Client: The target is archaeal ribonuclease P protein component 4, part of the enzyme that matures tRNA. Its site spans a helical stretch and neighbouring loops.

Target sequence: MNQKNKKDLAKQRIEKLFKQAQKKYSENPELSHRYMEIAWKLKLKTRVEIPKPYRNRVCRKCQSYLVPGDNQKTRIHNSKIIHRCLECGNIKRIPLNNQKQ

Starting nanobody: EVQLVESGGGVVQPGGSLRLSCAASGFPIGYANMYWYRQAAGIERELIAAINRKGIIYYVDSVKGRFTISRDNSENTMYLQMNSLRAEDTGLYYCARRRGPPDYEPPDDERTSWGQGTLVTVSS

The predicted pose of the binder on its target:
Amino acid sequence: MNQKNKKDLAKQRIEKLFKQAQKKYSENPELSHRYMEIAWKLKLKTRVEIPKPYRNRVCRKCQSYLVPGDNQKTRIHNSKIIHRCLECGNIKRIPLNNQKQ
Amino acid sequence: EVQLVESGGGVVQPGGSLRLSCAASGFPIGYANMYWYRQAAGIERELIAAINRKGIIYYVDSVKGRFTISRDNSENTMYLQMNSLRAEDTGLYYCARRRGPPDYEPPDDERTSWGQGTLVTVSS
């Protein structure tokens, strides 16, 4: 079995699920979160990384689809970017200096 | 349009039982985080039970062991089975669709939806 082909197909499916989640969010955010749960299970099963444009669009703790300014609140404190997921309360801290490299 | 309609309230004696229903429309209840609240006269509305979209259930201590939350996704309905009712359980019972974990309700969240409430009276 060719593992590279399985991983390429998994990445394509994950990207499609993110695009569908974006499309559904305004009217039915629950479906968007369901699509993220499916994408997350596929990521774990195939051991692929989520494509870079989408990597910060899913909560690592609850697998909700994240929309900055709506269900993800962002502030800057002590030279860090702080993201809060409003679906589960999870907090993610990112150093500002990582943005420059 | 999101709507939540509670039913099943009534008058019961202490020690009695009631089963509340929360019929949902406009969204699939099985993918949502759903909550039961109650409000007694002169008291702020309090969370009493929750079930999240992954099926994880939460109860406050005052109802744990007496109340059971459940849902039927094919009927798009959530339930609250209330046993061993006490006078202090008297109040208006609401279901809600909201964001956040049980111990943190986001303030002024416009995506929160409430039902109209169903009255439960526990008296001899």
């Amino acid at each position: 079995m060719n593992q590279k082909n399985k991983k390429d197909l998994a990445k394509q499916r994950i990207e499609k699920l993110f695009k569908q989640a974006q499309k559904k969010y305004s009217e039915n955010p629950e479906l968007s979160h369901r699509y993220m749960e499916i994408a997350w299970k596929l990521k774990l099963k195939t051991r692929v990384e989520i494509p870079k444009p989408y990597r910060n669009r899913v909560c690592r703790k609850c697998q909700s689809y994240l929309v900055p300014g709506d269900n993800q609140k962002t502030r800057i404190h002590n030279s860090k970017i702080i993201h809060r997921c409003l679906e589960c309360g999870n907090i993610k801290r990112i150093p500002l200096n990582n943005q420059k490299q | 349009e999101v709507q939540l309609v509670e039913s099943g309230g009534g008058v019961v004696q202490p020690g009695g039982s009631l089963r509340l229903s929360c019929a949902a429309s406009g969204f699939p209840i099985g993918y949502a985080n759903m909550y039961w609240y109650r409000q007694a006269a002169g008291i702020e509305r309090e969370l009493i039970a929750a079930i999240n979209r992954k099926g994880i259930i939460y109860y406050v201590d005052s109802v744990k062991g007496r109340f059971t939350i459940s849902r039927d996704n094919s009927e798009n309905t959530m339930y609250l089975q209330m046993n061993s009712l006490r006078a202090e359980d008297t109040g208006l019972y609401y279901c809600a669709r909201r964001r956040g974990p049980p111990d943190y309700e986001p303030p002024d969240d416009e995506r929160t939806s409430w039902g109209q409430g169903t009255l439960v009276t526990v008296s001899s």

How do they meet?

Consultant: Every structure and binding effect here is a model's prediction, presumably a reasonable guess, but not a measurement. Numbering is sequential along each chain, not an antibody scheme.

In the binder's CDR1, F27, Y31 and A32 surround target E30. In CDR2, R53 reaches target H33, E37, C62 and S64, and K54 hydrogen-bonds to target Q63. In CDR3, R97 forms a salt bridge with target E30, while R99 and R111 pair with target D70. Each mutant is made from the template, the best binder so far, and only improvements are carried forward.

Client: What does G100V in CDR3 do?

Consultant: It is predicted to be neutral. Glycine's backbone hydrogen bonds to target L86 and E87 give way to valine packing against N71 and L86. Elsewhere, CDR1 gains contacts while binder K54 and P101 lose theirs, so the changes plausibly cancel.

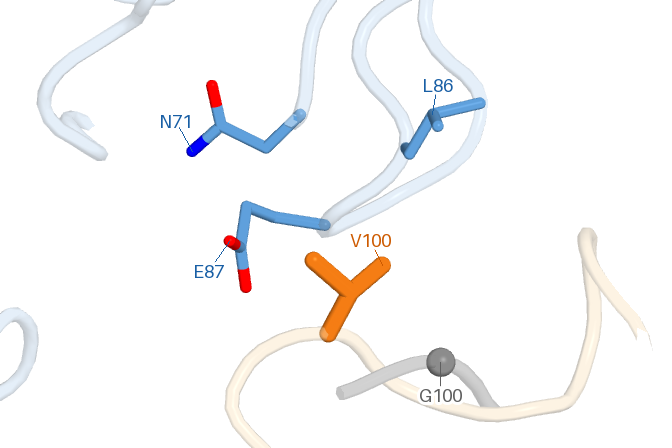
G100V near target N71, L86 and E87, with the old side chain gray, the new one orange and target residues blue. Dashes in these pictures mark polar contacts in a single prediction; only those that persist from model to model count as bonds in the text.

Client: And R53N in CDR2?

Consultant: Computed binding drops sharply. Arginine lies against target H33, pairs with E37, and hydrogen-bonds to S64 and the C62 backbone. Asparagine is probably too short to do this, though the mutant cannot be placed reliably.

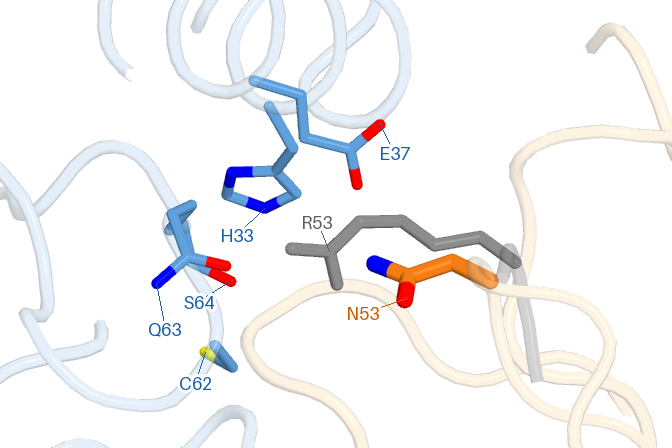
R53N overlaid on the template's pose, near target H33, E37, C62 and S64.

Client: What about Y31F?

Consultant: It is predicted to be tolerated, without gain. Either ring rests against target E30, L31 and R34, suggesting that the hydroxyl adds little in this pose.

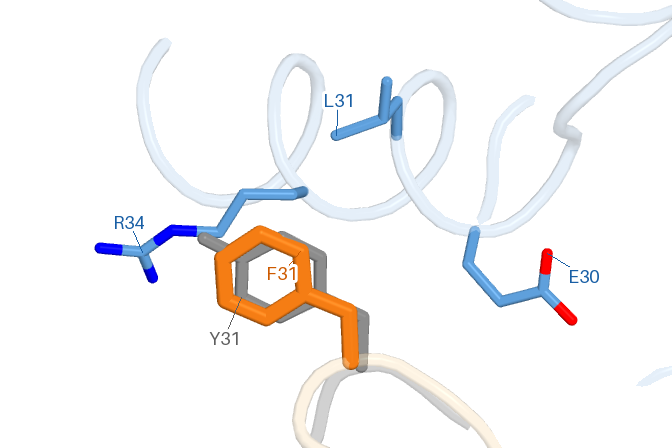
Y31F beside target E30, L31 and R34.

Client: How does R111G fare?

Consultant: Computed binding goes down. Glycine cannot keep this CDR3 residue's salt bridge to target D70, a likely cause, although the resulting pose is uncertain.

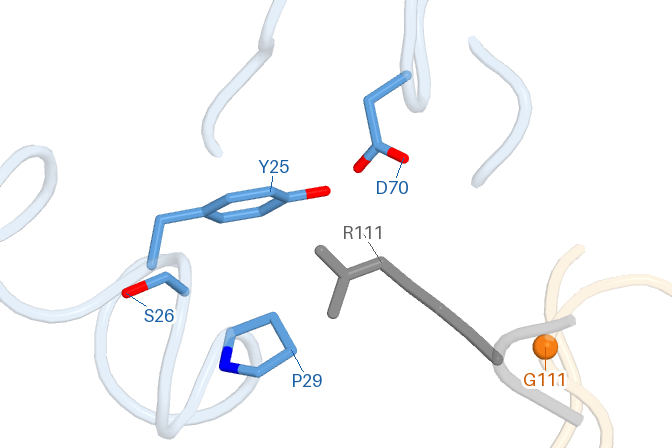
R111G near target P29 and D70.

Client: And Y31F+P106G?

Consultant: The pair is predicted to be deleterious, and no dependable pose emerges. Binder P106 only grazes target L86. Since Y31F alone is tolerated, suspicion falls on the glycine, which may make CDR3 too flexible.

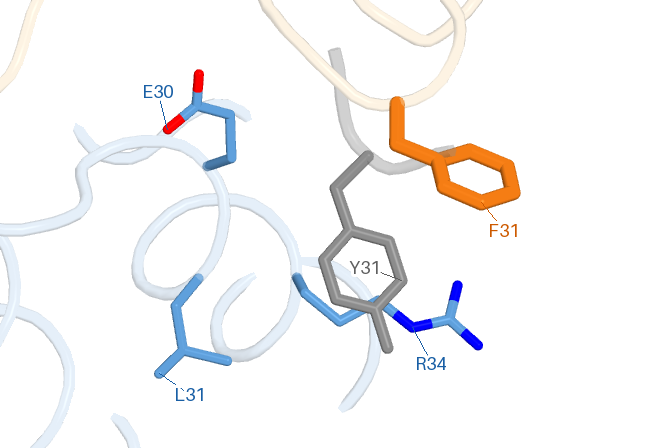
Y31F from the double mutant, beside target E30, L31 and R34.

Client: What happens with R99K?

Consultant: Computed binding goes up, and this mutant becomes the template. Arginine pairs with target D70 and touches N71 and E87. Lysine instead forms a salt bridge with target E27, hydrogen-bonds to the S26 backbone and lies against P29.

The binder shifts: its G26 backbone now bonds to target N28, and its P28 meets target E30 and L31. These gains apparently outweigh losing hydrogen bonds to target Q63 and E87, and binder Y31's contact with target L31. Even a substitution that keeps the charge can rearrange an interface.

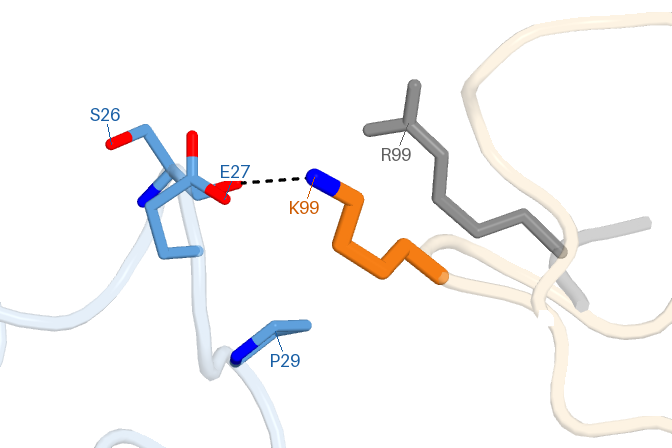
R99K near target S26, E27 and P29, with the old binder overlaid on the new pose.

Client: What does R53N do on this template?

Consultant: It is predicted to be severely damaging. Here arginine rests against target H33 and S64 and hydrogen-bonds to the latter. The mutant's placement is unclear, but lost reach again seems a reasonable explanation.

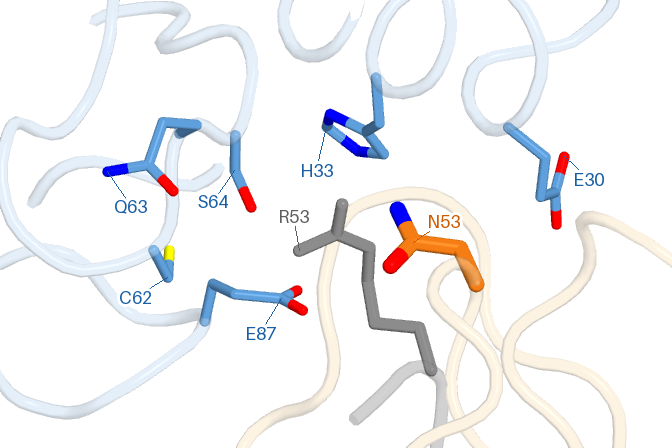
R53N near target H33, C62 and S64.

Client: And G100L?

Consultant: Computed binding falls. Glycine only brushes target P29 and E87, and leucine finds no lasting partner. The binder moves, giving its N33 contacts with target H33, S64 and E87 but removing those of its G26 and P28. Unlike valine on the earlier template, this side chain seems to displace CDR1 from a useful position.

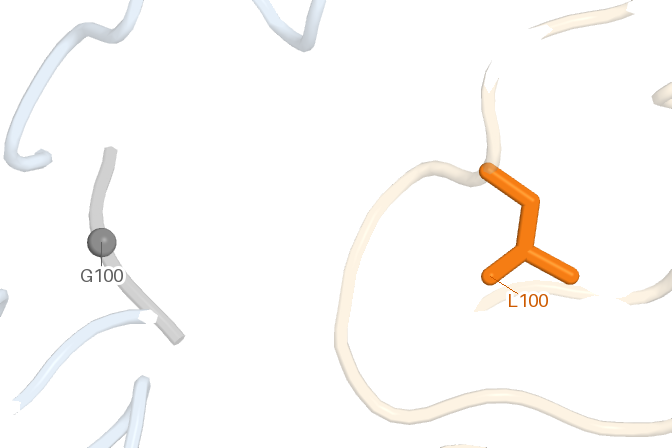
G100L, with the old binder overlaid on the new pose.

Client: What about F27R+P28Y?

Consultant: This is predicted to be strongly deleterious. In the template, both residues touch target E30, and the proline also meets L31. The mutant has no trustworthy pose. Close CDR1 packing is probably disrupted, but neither substitution can be singled out.

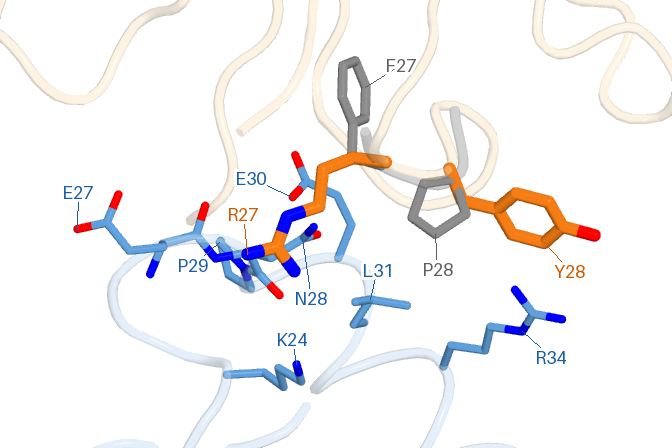
F27R+P28Y overlaid on the template's pose, near target N28, E30 and L31.

Client: And F27L?

Consultant: Computed binding goes down. Leucine still touches target E30, but binder K99 loses its salt bridge to target E27. The phenyl ring may help position the binder for that neighbouring contact.

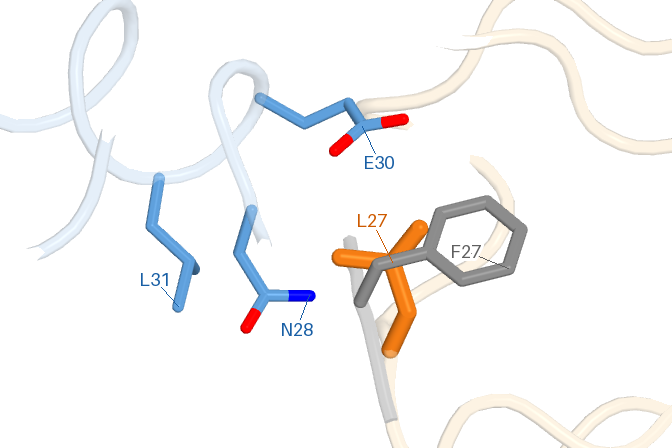
F27L beside target N28, E30 and L31.

Client: How about F27Y?

Consultant: It is predicted to be very damaging. Phenylalanine sits against target E30, whereas the tyrosine mutant cannot be placed with confidence. Perhaps the added hydroxyl has neither room nor a hydrogen-bonding partner.

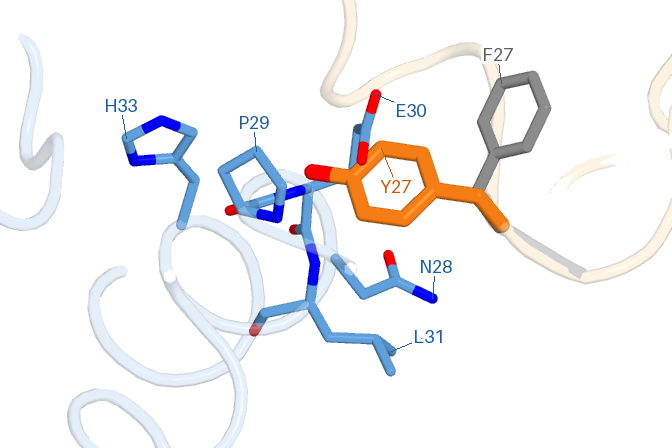
F27Y overlaid on the template's pose, near target P29, E30 and H33.

Client: What does G26R+Y31V give?

Consultant: A large fall in computed binding. The template's G26 backbone bonds to target N28, while its Y31 now lies along target E30, H33, R34 and E37, hydrogen-bonding to the last. Valine probably cannot cover that helix face, and arginine may strain a backbone suited to glycine. The pose is uncertain, and either could be responsible.

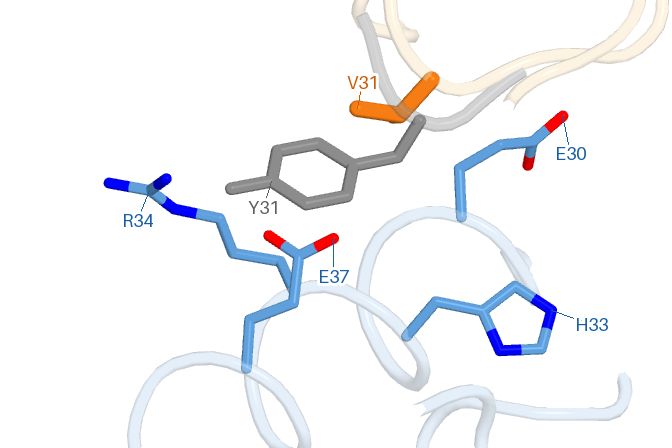
Y31V from the double mutant, beside target E30, H33, R34 and E37.

Client: And D103T in CDR3?

Consultant: It is predicted to be beneficial and joins the template. Neither residue holds a steady contact with the target, so contacts do not explain the gain. Removing a negative charge near an acidic site is one possibility.

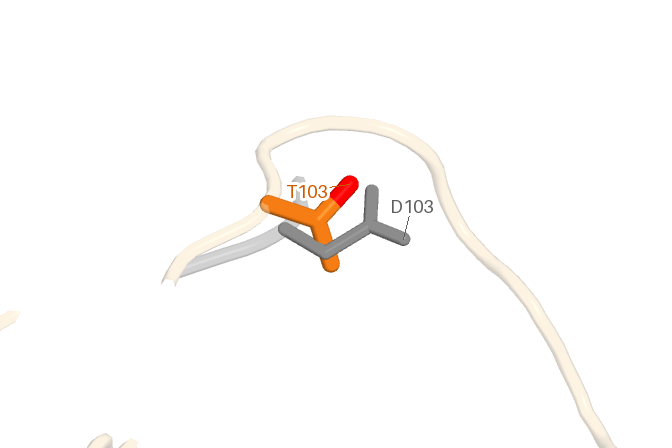
D103T on the binder.

Client: What about P106V?

Consultant: Computed binding is essentially unchanged, so proline stays. Neither side chain consistently engages the target, and branched valine may restrain the loop well enough.

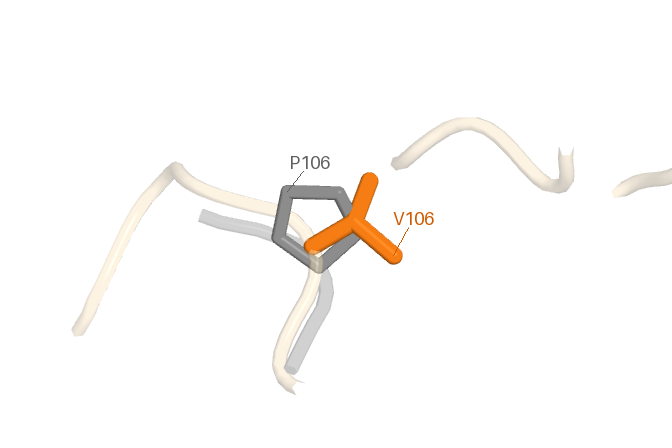
P106V on the binder.

Client: And K54L+K99Y?

Consultant: Together they are predicted to be highly deleterious. Leucine keeps lysine's contact with target C62 and adds C88. Tyrosine retains only target P29, giving up the E27 salt bridge and the S26 hydrogen bond. Those losses look the likelier cause, though no mutant separates the two substitutions.

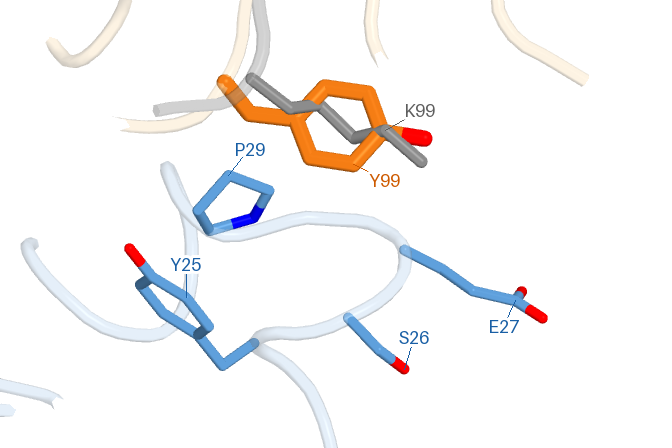
K99Y from the double mutant, near target S26, E27 and P29.

Client: How does A32L do?

Consultant: Computed binding goes down steeply. This small CDR1 side chain sits directly against target E30, probably leaving no space for leucine. No reliable pose is available to confirm that.

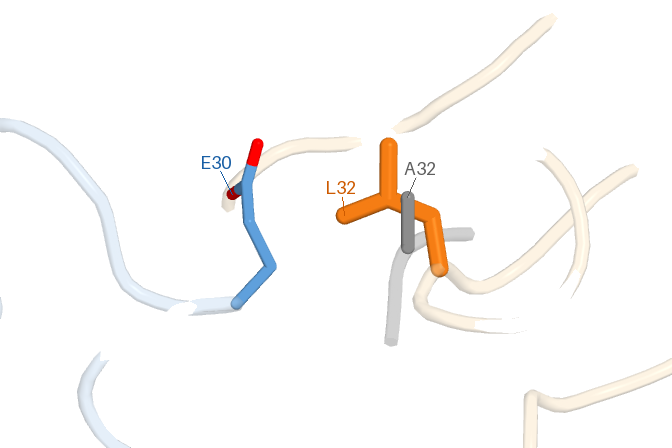
A32L beside target E30.

Client: What about P28E+K99R?

Consultant: The combination is predicted to be damaging. Glutamate trades proline's packing against target E30 and L31 for a salt bridge to R34. Arginine keeps contact with target S26, E27 and P29 but lacks lysine's salt bridge, and binder G26 loses its bond to target N28. The new charge pair apparently does not repay these losses.

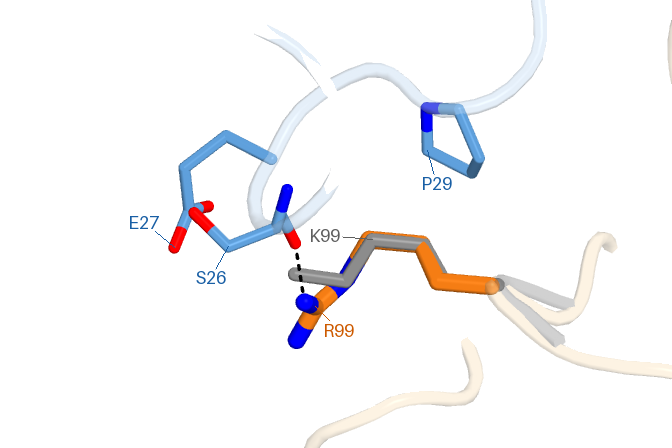
K99R from the double mutant, near target S26, E27 and P29.

Client: And P101R?

Consultant: Computed binding falls a long way. Both residues touch target N71 and L86, so the contacts offer no explanation. Proline may hold CDR3 in a useful shape.

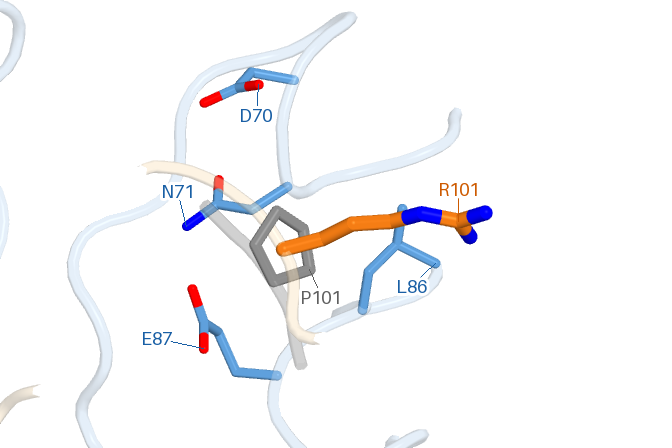
P101R near target D70, N71, L86 and E87.

Client: What does K54M+I57T do?

Consultant: It is predicted to be advantageous, and both CDR2 substitutions are kept. Lysine touches target C62, while methionine reaches both C62 and C88, plausibly suiting their sulfur-containing side chains. Binder position 57 has no stable target contact before or after, but its share of the gain is unknown.

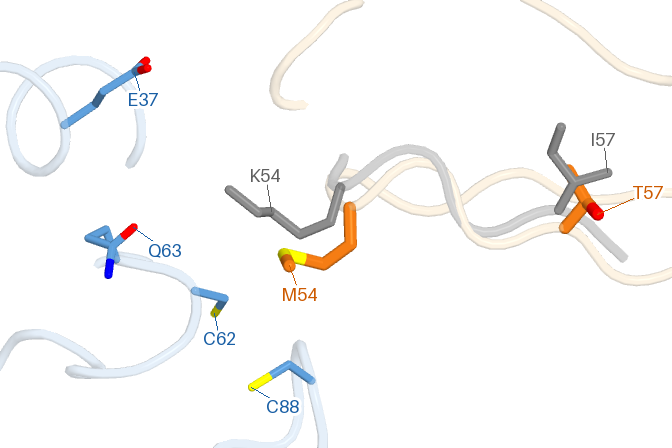
K54M+I57T with target E37, C62, Q63 and C88.

Client: Which design is best overall?

Consultant: K54M+I57T+R99K+D103T, whose computed binding is far above the starting nanobody's and whose interface is confidently predicted.

Final sequence: EVQLVESGGGVVQPGGSLRLSCAASGFPIGYANMYWYRQAAGIERELIAAINRMGITYYVDSVKGRFTISRDNSENTMYLQMNSLRAEDTGLYYCARRKGPPTYEPPDDERTSWGQGTLVTVSS

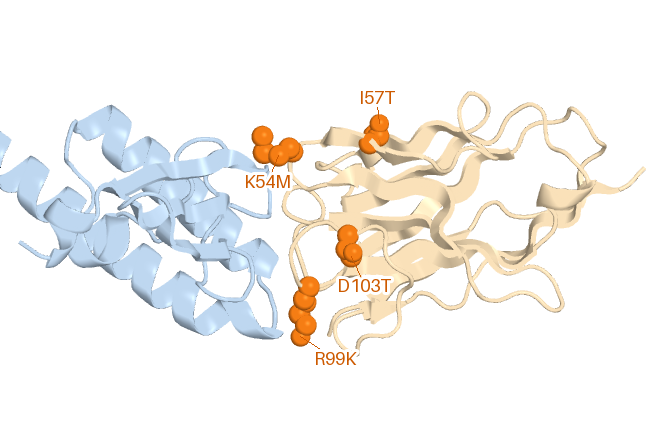
The final complex, with the target pale blue, the binder pale orange and side chains that differ from the start as orange spheres.

Client: So what does this target want from a binder?

Consultant: The predictions favor positive CDR3 side chains facing the target's acidic residues: binder R97 at E30, K99 at E27 and R111 at D70. Against the target helix, they favor a closely fitted CDR1, with G26, phenylalanine at 27, P28, an aromatic ring at 31 and a small alanine at 32. In CDR2, they favor the long R53 reaching target H33 and S64 and, less certainly, methionine at 54 against the target cysteines, accompanied by T57. Proline at binder position 101 and threonine rather than aspartate at 103 are also preferred.

They argue against shortening binder R53, adding bulk at 32, placing leucine at 100, replacing F27 even with similar residues, and giving up P101 or the CDR3 salt bridges to target E27 and D70.